# Shaping a helical minibinder around a target tryptophan

Trp104 was the largest side chain in the target's binding site, a broad aromatic ring on a loop near the acidic Glu105 and Glu109. The target was a bacterial DUF6265 domain-containing protein, and the binder was an 81-residue miniprotein with three helices.

Target sequence: MKTFIIIAFILKGFVLTTNAYTQSEKELEPKLENITWISGNWKGEAFGGQTEENWSKPSGGSMMATFKLINDGSVTFYEIEVIREVNNTLVLQLKHFNNKLEGWETKDETVDFPLKRITKNKVEFEGMTFENISPNEMNVYVGVKHKDGTVETVKFNYKRDKCN

Starting binder: MDEDFEELEEIVRELEELEEEAREIFDSDGPDEEDIEKFKQFARARISLLRELLPGSKDRNVIMLAIFMLGRLYSIIKELE

Here is the predicted structure of the unmutated complex.
């Protein structure tokens, strides 16, 4: 007999507590130069599919990225993302697009993640955290707030995609 | 509009029912391929409906929750493969 009880458990197994780490670390200034390890081309798995995330190096006071989720051999949606230096802090902003590049958010709206803190190996935005594991491995944790107020965390374990 | 939220809430309820059904199928002693394929077809139909609800202007919390629900459905389908 095979039991697939873990279908729901696997979905919840994407919840990872990023705060198992209780040690205080030195806070860095909210500057893009302190998060350059995010730049590059990354591949991971989430949401039952493949994810790709490509971050530029800092330029013009921002870092820019593209994201896509691929399910069943096709794109489910895209994101355009920026991290900007503004008002002596950082903000991560993004918009979503369907597979025909039609936007979900209206013209003047973005999904915003204000910076909480930067440490040597971690960039914490409110609702999204980047964790530097190694030169070729990065985690991204995204919080999803449910209607009842509970928060569930989705983890992206990214491996750096090397050019051939 | 509140109508978008109500439709989304109904889809969330349907997702929860799908997850419970999946659990029951895989707790059973030897689910057959026909039951698995029927469930996958039904789950994909829900995914299509959810994807149609997302285009346009919505509250960002609704969008993020919808993306999460999409991911849960796709994850369930992938586990059945």

At the start, the binder's third helix made most of the contacts, with its Ile67 resting against the target's Phe47, Phe77, His96 and Trp104. Each mutant was built on the best design so far, called the baseline, and compared with it. All structures and binding outcomes here were computational estimates, with none measured in the lab.

## F5Y, I63K and F68Y

The first mutant, F5Y with I63K and F68Y, outperformed the starting design in silico and became the baseline.

On the binder's third helix, Ile63 had touched the target's Trp104 and Glu105, whereas Lys63 formed salt bridges with Glu105 and Glu109. Binder Tyr68 kept most of the phenylalanine's contacts and added a hydrogen bond to target Glu152. On the first helix, Tyr5 reached target Lys147, where Phe5 had found no regular partner. Each change made chemical sense, but their shares of the gain could not be separated.

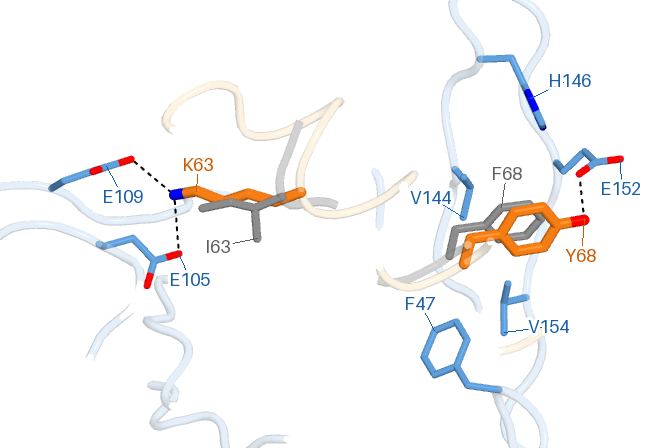
F68Y and I63K, with old side chains in gray, new ones in orange and target residues, including Glu105, Glu109 and Glu152, in blue. Only one of the repeated predictions is pictured each time, with dashes for its possible hydrogen bonds; some don't hold up in repeat predictions, and the text doesn't count them.

## P55D

P55D outperformed the baseline in silico and was carried forward.

Pro55, on the binder's second helix, had leaned on target Trp104, while Asp55 made no lasting contact. The binder shifted, and its Arg60 gained the target's His96 and Trp104, plus a salt bridge to Glu105. The benefit probably came from this repositioning, even though binder Arg44 lost its salt bridge to target Asp72.

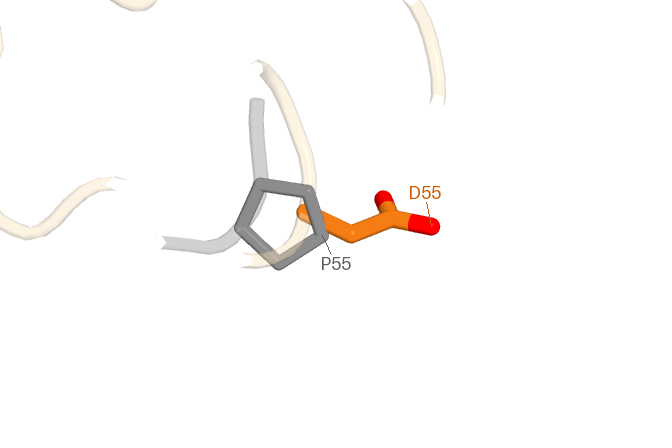
P55D, with the old binder laid onto the new pose and no target residue near enough to draw.

## L54H and Y68R

Combining L54H with Y68R gave a mutant that underperformed badly in silico.

His54, on the binder's second helix, still touched target Trp104 as leucine had. Binder Arg68 gained a salt bridge to target Glu152 and a hydrogen bond to His146, but lost Val154. The pose also moved, taking binder Arg60 away from target His96 and Val111. A charge may have suited the partly hydrophobic patch around position 68 poorly, though L54H could have contributed.

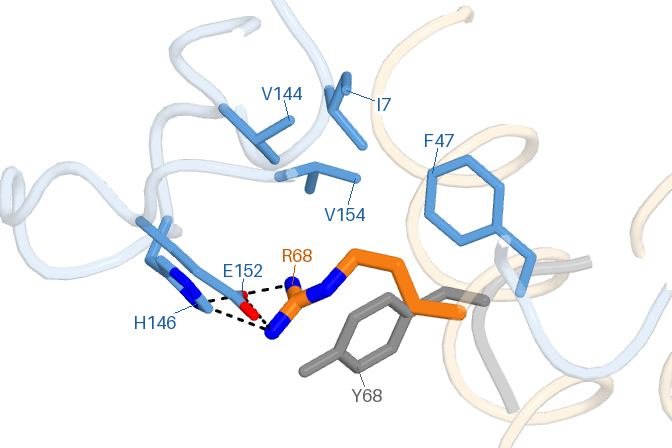
Y68R among target residues including Phe47, His146, Glu152 and Val154.

## L54Y, L65K and Y74S

With L54Y, L65K and Y74S, the design underperformed the baseline in silico.

Binder Tyr54 kept target Trp104 and added a hydrogen bond to the backbone of Thr76. On the third helix, however, Lys65 traded leucine's packing against target Val144 and His146 for a hydrogen bond to His146. Ser74 only grazed target Gly48, where tyrosine had covered Gly48, Asn71 and Asp72. The new hydrogen bonds apparently did not repay the lost packing.

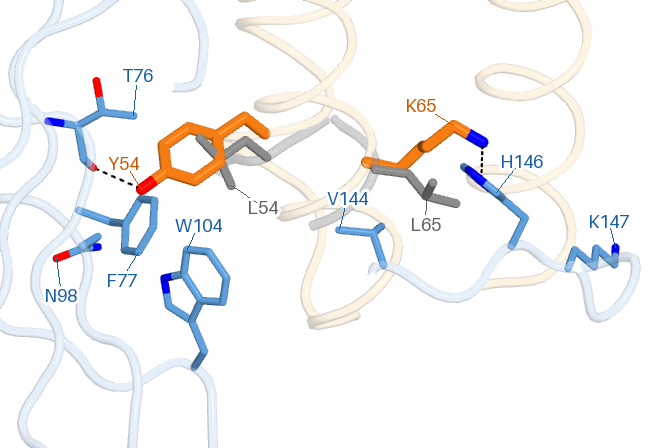
L54Y and L65K, with target residues including Thr76, Trp104, Val144 and His146.

## D59N

D59N roughly matched the baseline in silico and was not kept. Neither side chain at this binder loop position engaged the target consistently, so its charge seemed to matter little.

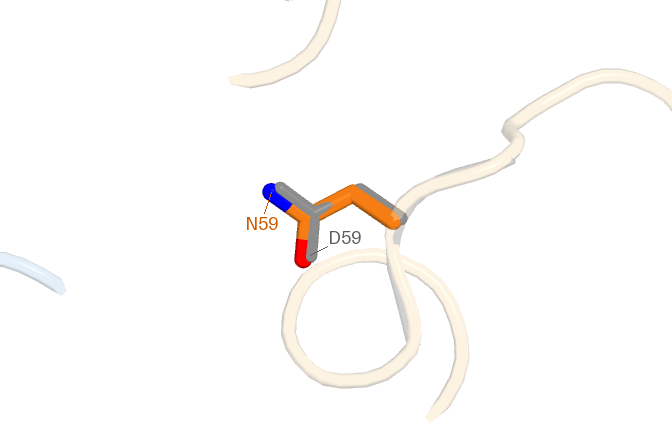
D59N, with no target residue close enough to show.

## I11L, E34D and Y68K

The mutant carrying I11L, E34D and Y68K underperformed in silico.

Binder positions 11 and 34, on the first and second helices, stayed out of the interface. Lys68 formed a salt bridge with target Glu152 but gave up the tyrosine's contacts with Phe47 and Val154. This made Y68K the likeliest cause and suggested, as arginine had, that an ion pair was a poor substitute for hydrophobic coverage here.

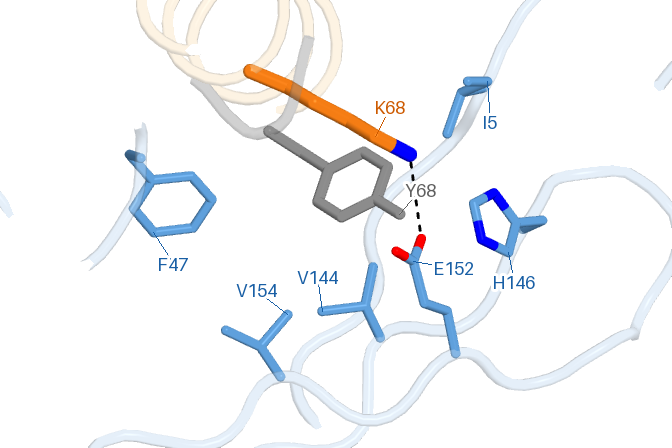
Y68K, with target residues including Phe47, Glu152 and Val154.

## L15V and S75N

L15V and S75N together outperformed the baseline in silico, and both were retained.

Position 15, on the binder's first helix, had no regular target partner either way. On the third helix, Asn75 merely brushed target Gly48, as serine had. Binder Arg44 recovered its salt bridge with target Asp72, which may have helped, but the mutated residues' own contacts did not explain the gain.

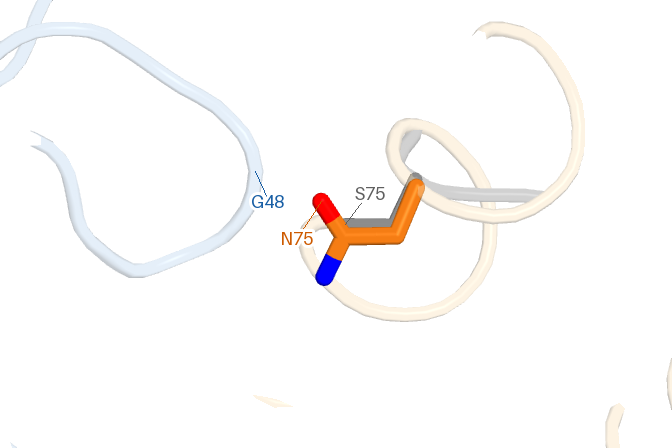
S75N beside the target's Gly48.

## E81D

Shortening the binder's last residue with E81D made little difference in silico, and the baseline stood. Both side chains were acidic, and neither held on to the target.

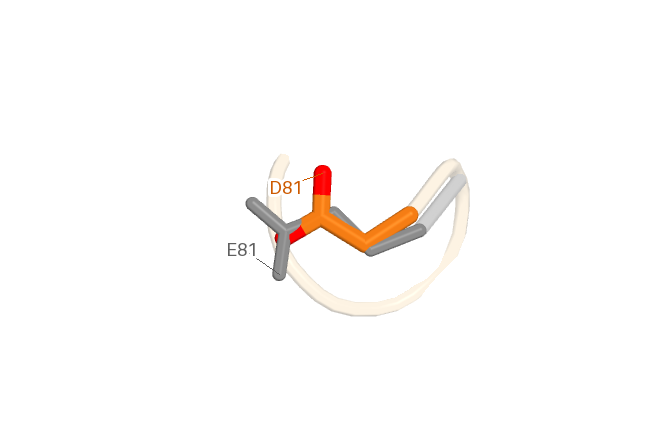
E81D, with no target residue within drawing range.

## D59N on the updated baseline

Tried again, D59N performed about level with the baseline in silico and was set aside. The binder's loop residue still lacked a partner, and binder Tyr68 lost its contact with target His146 at no evident cost.

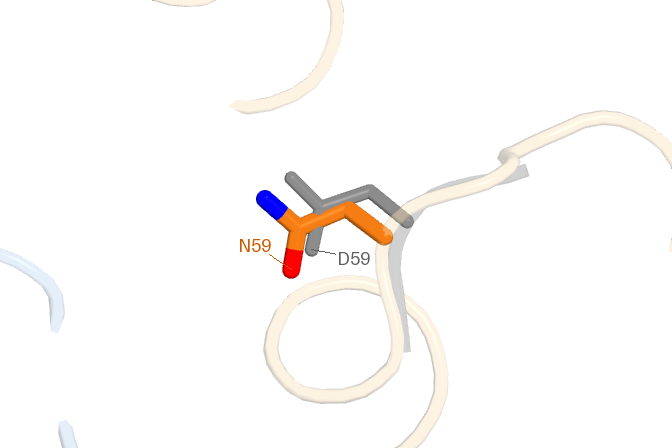
D59N in the updated binder, with no target residue near enough to appear.

## R60Y and M64K

The pairing of R60Y and M64K underperformed by a wide margin in silico.

Arg60, on the binder's third helix, had done two jobs, lying against the target's His96, Trp104 and Val111 while forming salt bridges with Glu105 and Glu109. Tyr60 kept only His96 and Val111. One turn along, Met64 had touched Trp104, but Lys64 only skimmed target Val144, and the pose shifted. Losing both the ion pairs and the tryptophan contacts plausibly explained the drop.

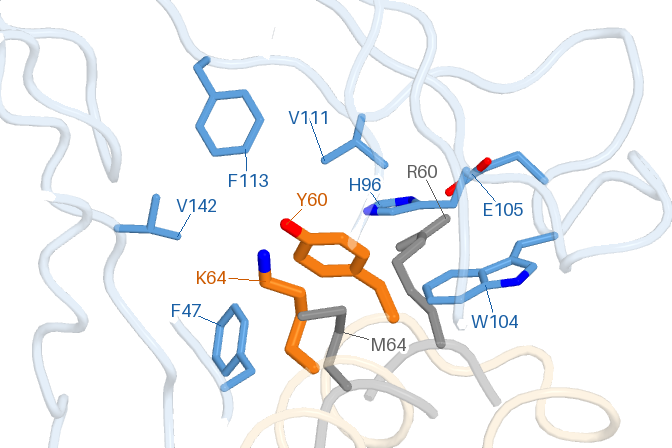
R60Y and M64K, with target residues including His96, Trp104, Glu105 and Val111.

## E9D, K63L and N75K

A mutant with E9D, K63L and N75K heavily underperformed the baseline in silico.

Asp9, on the binder's first helix, preserved the salt bridge to target Lys147. Leu63 touched target Trp104, which by then was also Lys63's only steady partner. Lys75 lost a faint contact with target Gly48. The binder moved, and its Lys78 lost a hydrogen bond to the Gly48 backbone, but these modest changes did not clearly account for so large a fall.

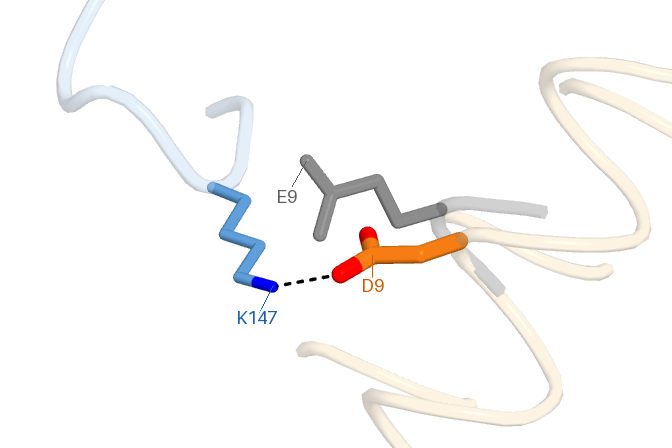
E9D next to the target's Lys147.

## F26L and E37A

F26L plus E37A came out about even with the baseline in silico, and neither was adopted. These positions, on the binder's first and second helices, stayed clear of the target before and after.

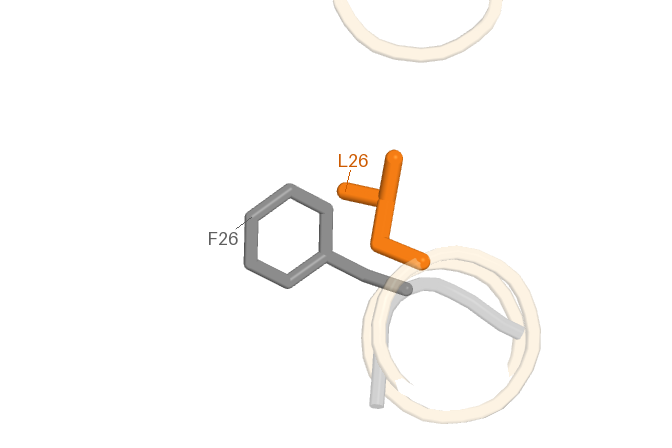
F26L, with no target residue close enough to include.

## R44K, M64E and G71N

Together, R44K, M64E and G71N underperformed severely in silico.

No reliable binding arrangement emerged, so only the old contacts offered clues. Binder Arg44 had paired with target Asp72, and Met64 had touched Trp104. Gly71, on the binder's third helix, had sat just within reach of target Phe47 and Gly48. A charge beside the tryptophan or crowding at the glycine could have been disruptive, but the cause remained uncertain.

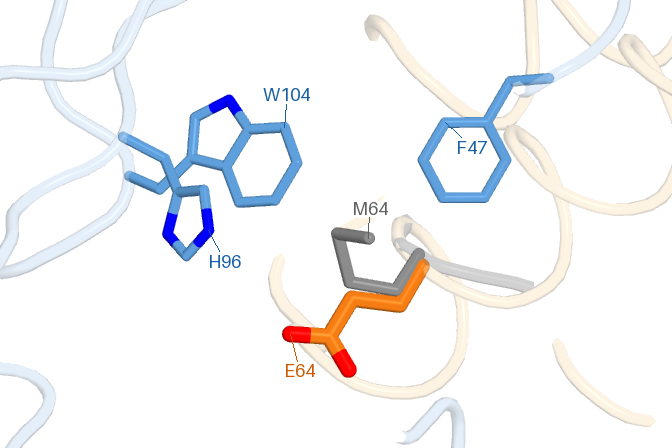
M64E laid onto the earlier design's pose, with the target's Phe47, His96 and Trp104.

## R51Y, R60K and Y68M

The combination of R51Y, R60K and Y68M performed about on a par with the baseline in silico and did not replace it.

On the binder's second helix, Tyr51 lost arginine's hydrogen bond to target Thr76. Binder Lys60 gave up target His96 and Val111 but kept Trp104 and both salt bridges. Binder Met68 lay against target Phe47, Val144 and Glu152 without a hydrogen bond. Unless the effects canceled, a positive charge at 60 and a sizable uncharged side chain at 68 seemed to matter more than the exact residues.

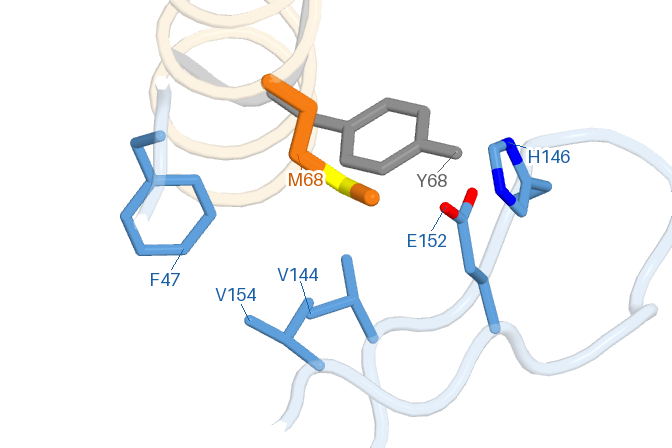
Y68M, with target residues including Phe47, Val144 and Glu152.

## R60P and Y74W

R60P with Y74W underperformed sharply in silico.

Binder Pro60 retained only target Trp104, losing both salt bridges, and binder Trp74 kept target Gly48 and Asn71 but lost Asp72. The binder's Arg44 and Arg51 also lost their polar links to the target. Although Y74W might have contributed, the result fitted the pattern at position 60, where tyrosine and proline accompanied large losses and lysine did not.

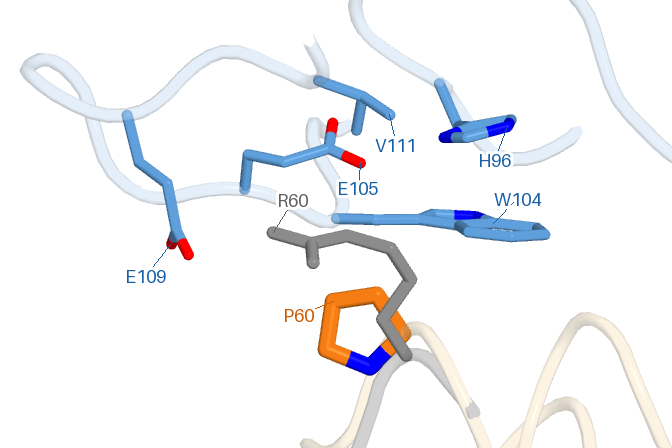
R60P, with the target's His96, Trp104, Glu105, Glu109 and Val111.

## K63I

Restoring the original isoleucine with K63I underperformed the baseline in silico.

Both binder side chains touched target Trp104, but the pose shifted. Despite some new contacts elsewhere, binder Arg60 lost Trp104 and its salt bridge to target Glu105, and binder Arg51 lost its hydrogen bond to target Thr76. This single mutation showed that lysine was favored here, perhaps because its charge helped orient the helix near the acidic loop.

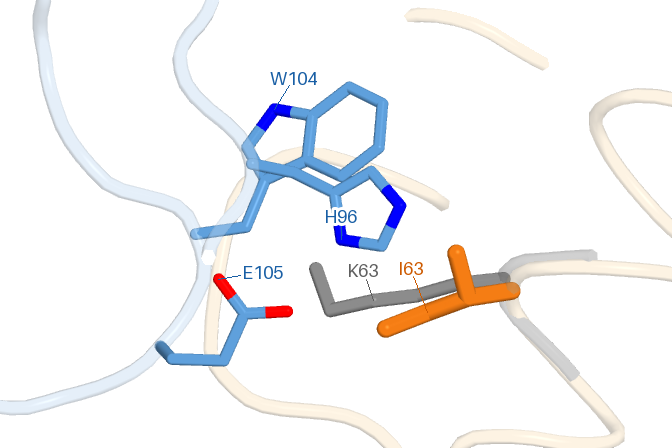
K63I, with the old binder laid onto the new pose beside the target's His96, Trp104 and Glu105.

## The final design

The best design carried F5Y, L15V, P55D, I63K, F68Y and S75N. It far outperformed the starting binder in silico, and its interface was predicted with confidence.

Final binder: MDEDYEELEEIVREVEELEEEAREIFDSDGPDEEDIEKFKQFARARISLLRELLDGSKDRNVKMLAIYMLGRLYNIIKELE

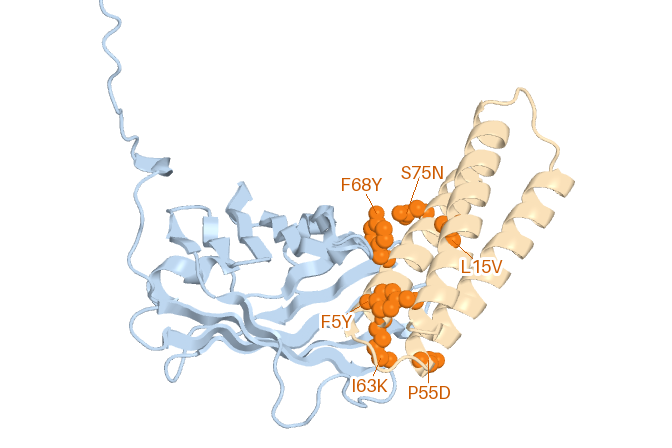
The final complex, with the target in pale blue, the binder in pale orange and side chains that differ from the start as orange spheres.

## What the predictions favored

The predictions favored a binder that surrounded target Trp104 with hydrophobic residues at 54, 64 and 67 and long, positive side chains at 60 and 63. Arginine or lysine at binder position 60 paired with target Glu105 and Glu109. Binder Ile67, never mutated, also reached target Phe47 and Phe77.

Beside target Phe47 and Glu152, binder position 68 favored a large, uncharged side chain such as tyrosine, with methionine apparently tolerated. The binder's Leu65 and Tyr74 extended the packing, while its acidic residue at 9, Arg44 and Lys78 supplied polar links at the edges. At binder position 55, aspartate was preferred to proline despite having no steady partner.

The changes to avoid were removing the positive charge at binder positions 60 or 63, adding charge at 64, 65 or 68, and replacing Leu54 or Tyr74. Apart from K63I, those warnings came from combined mutations and were less certain. Overall, the predictions favored preserving hydrophobic coverage over trading it for a new hydrogen bond or salt bridge.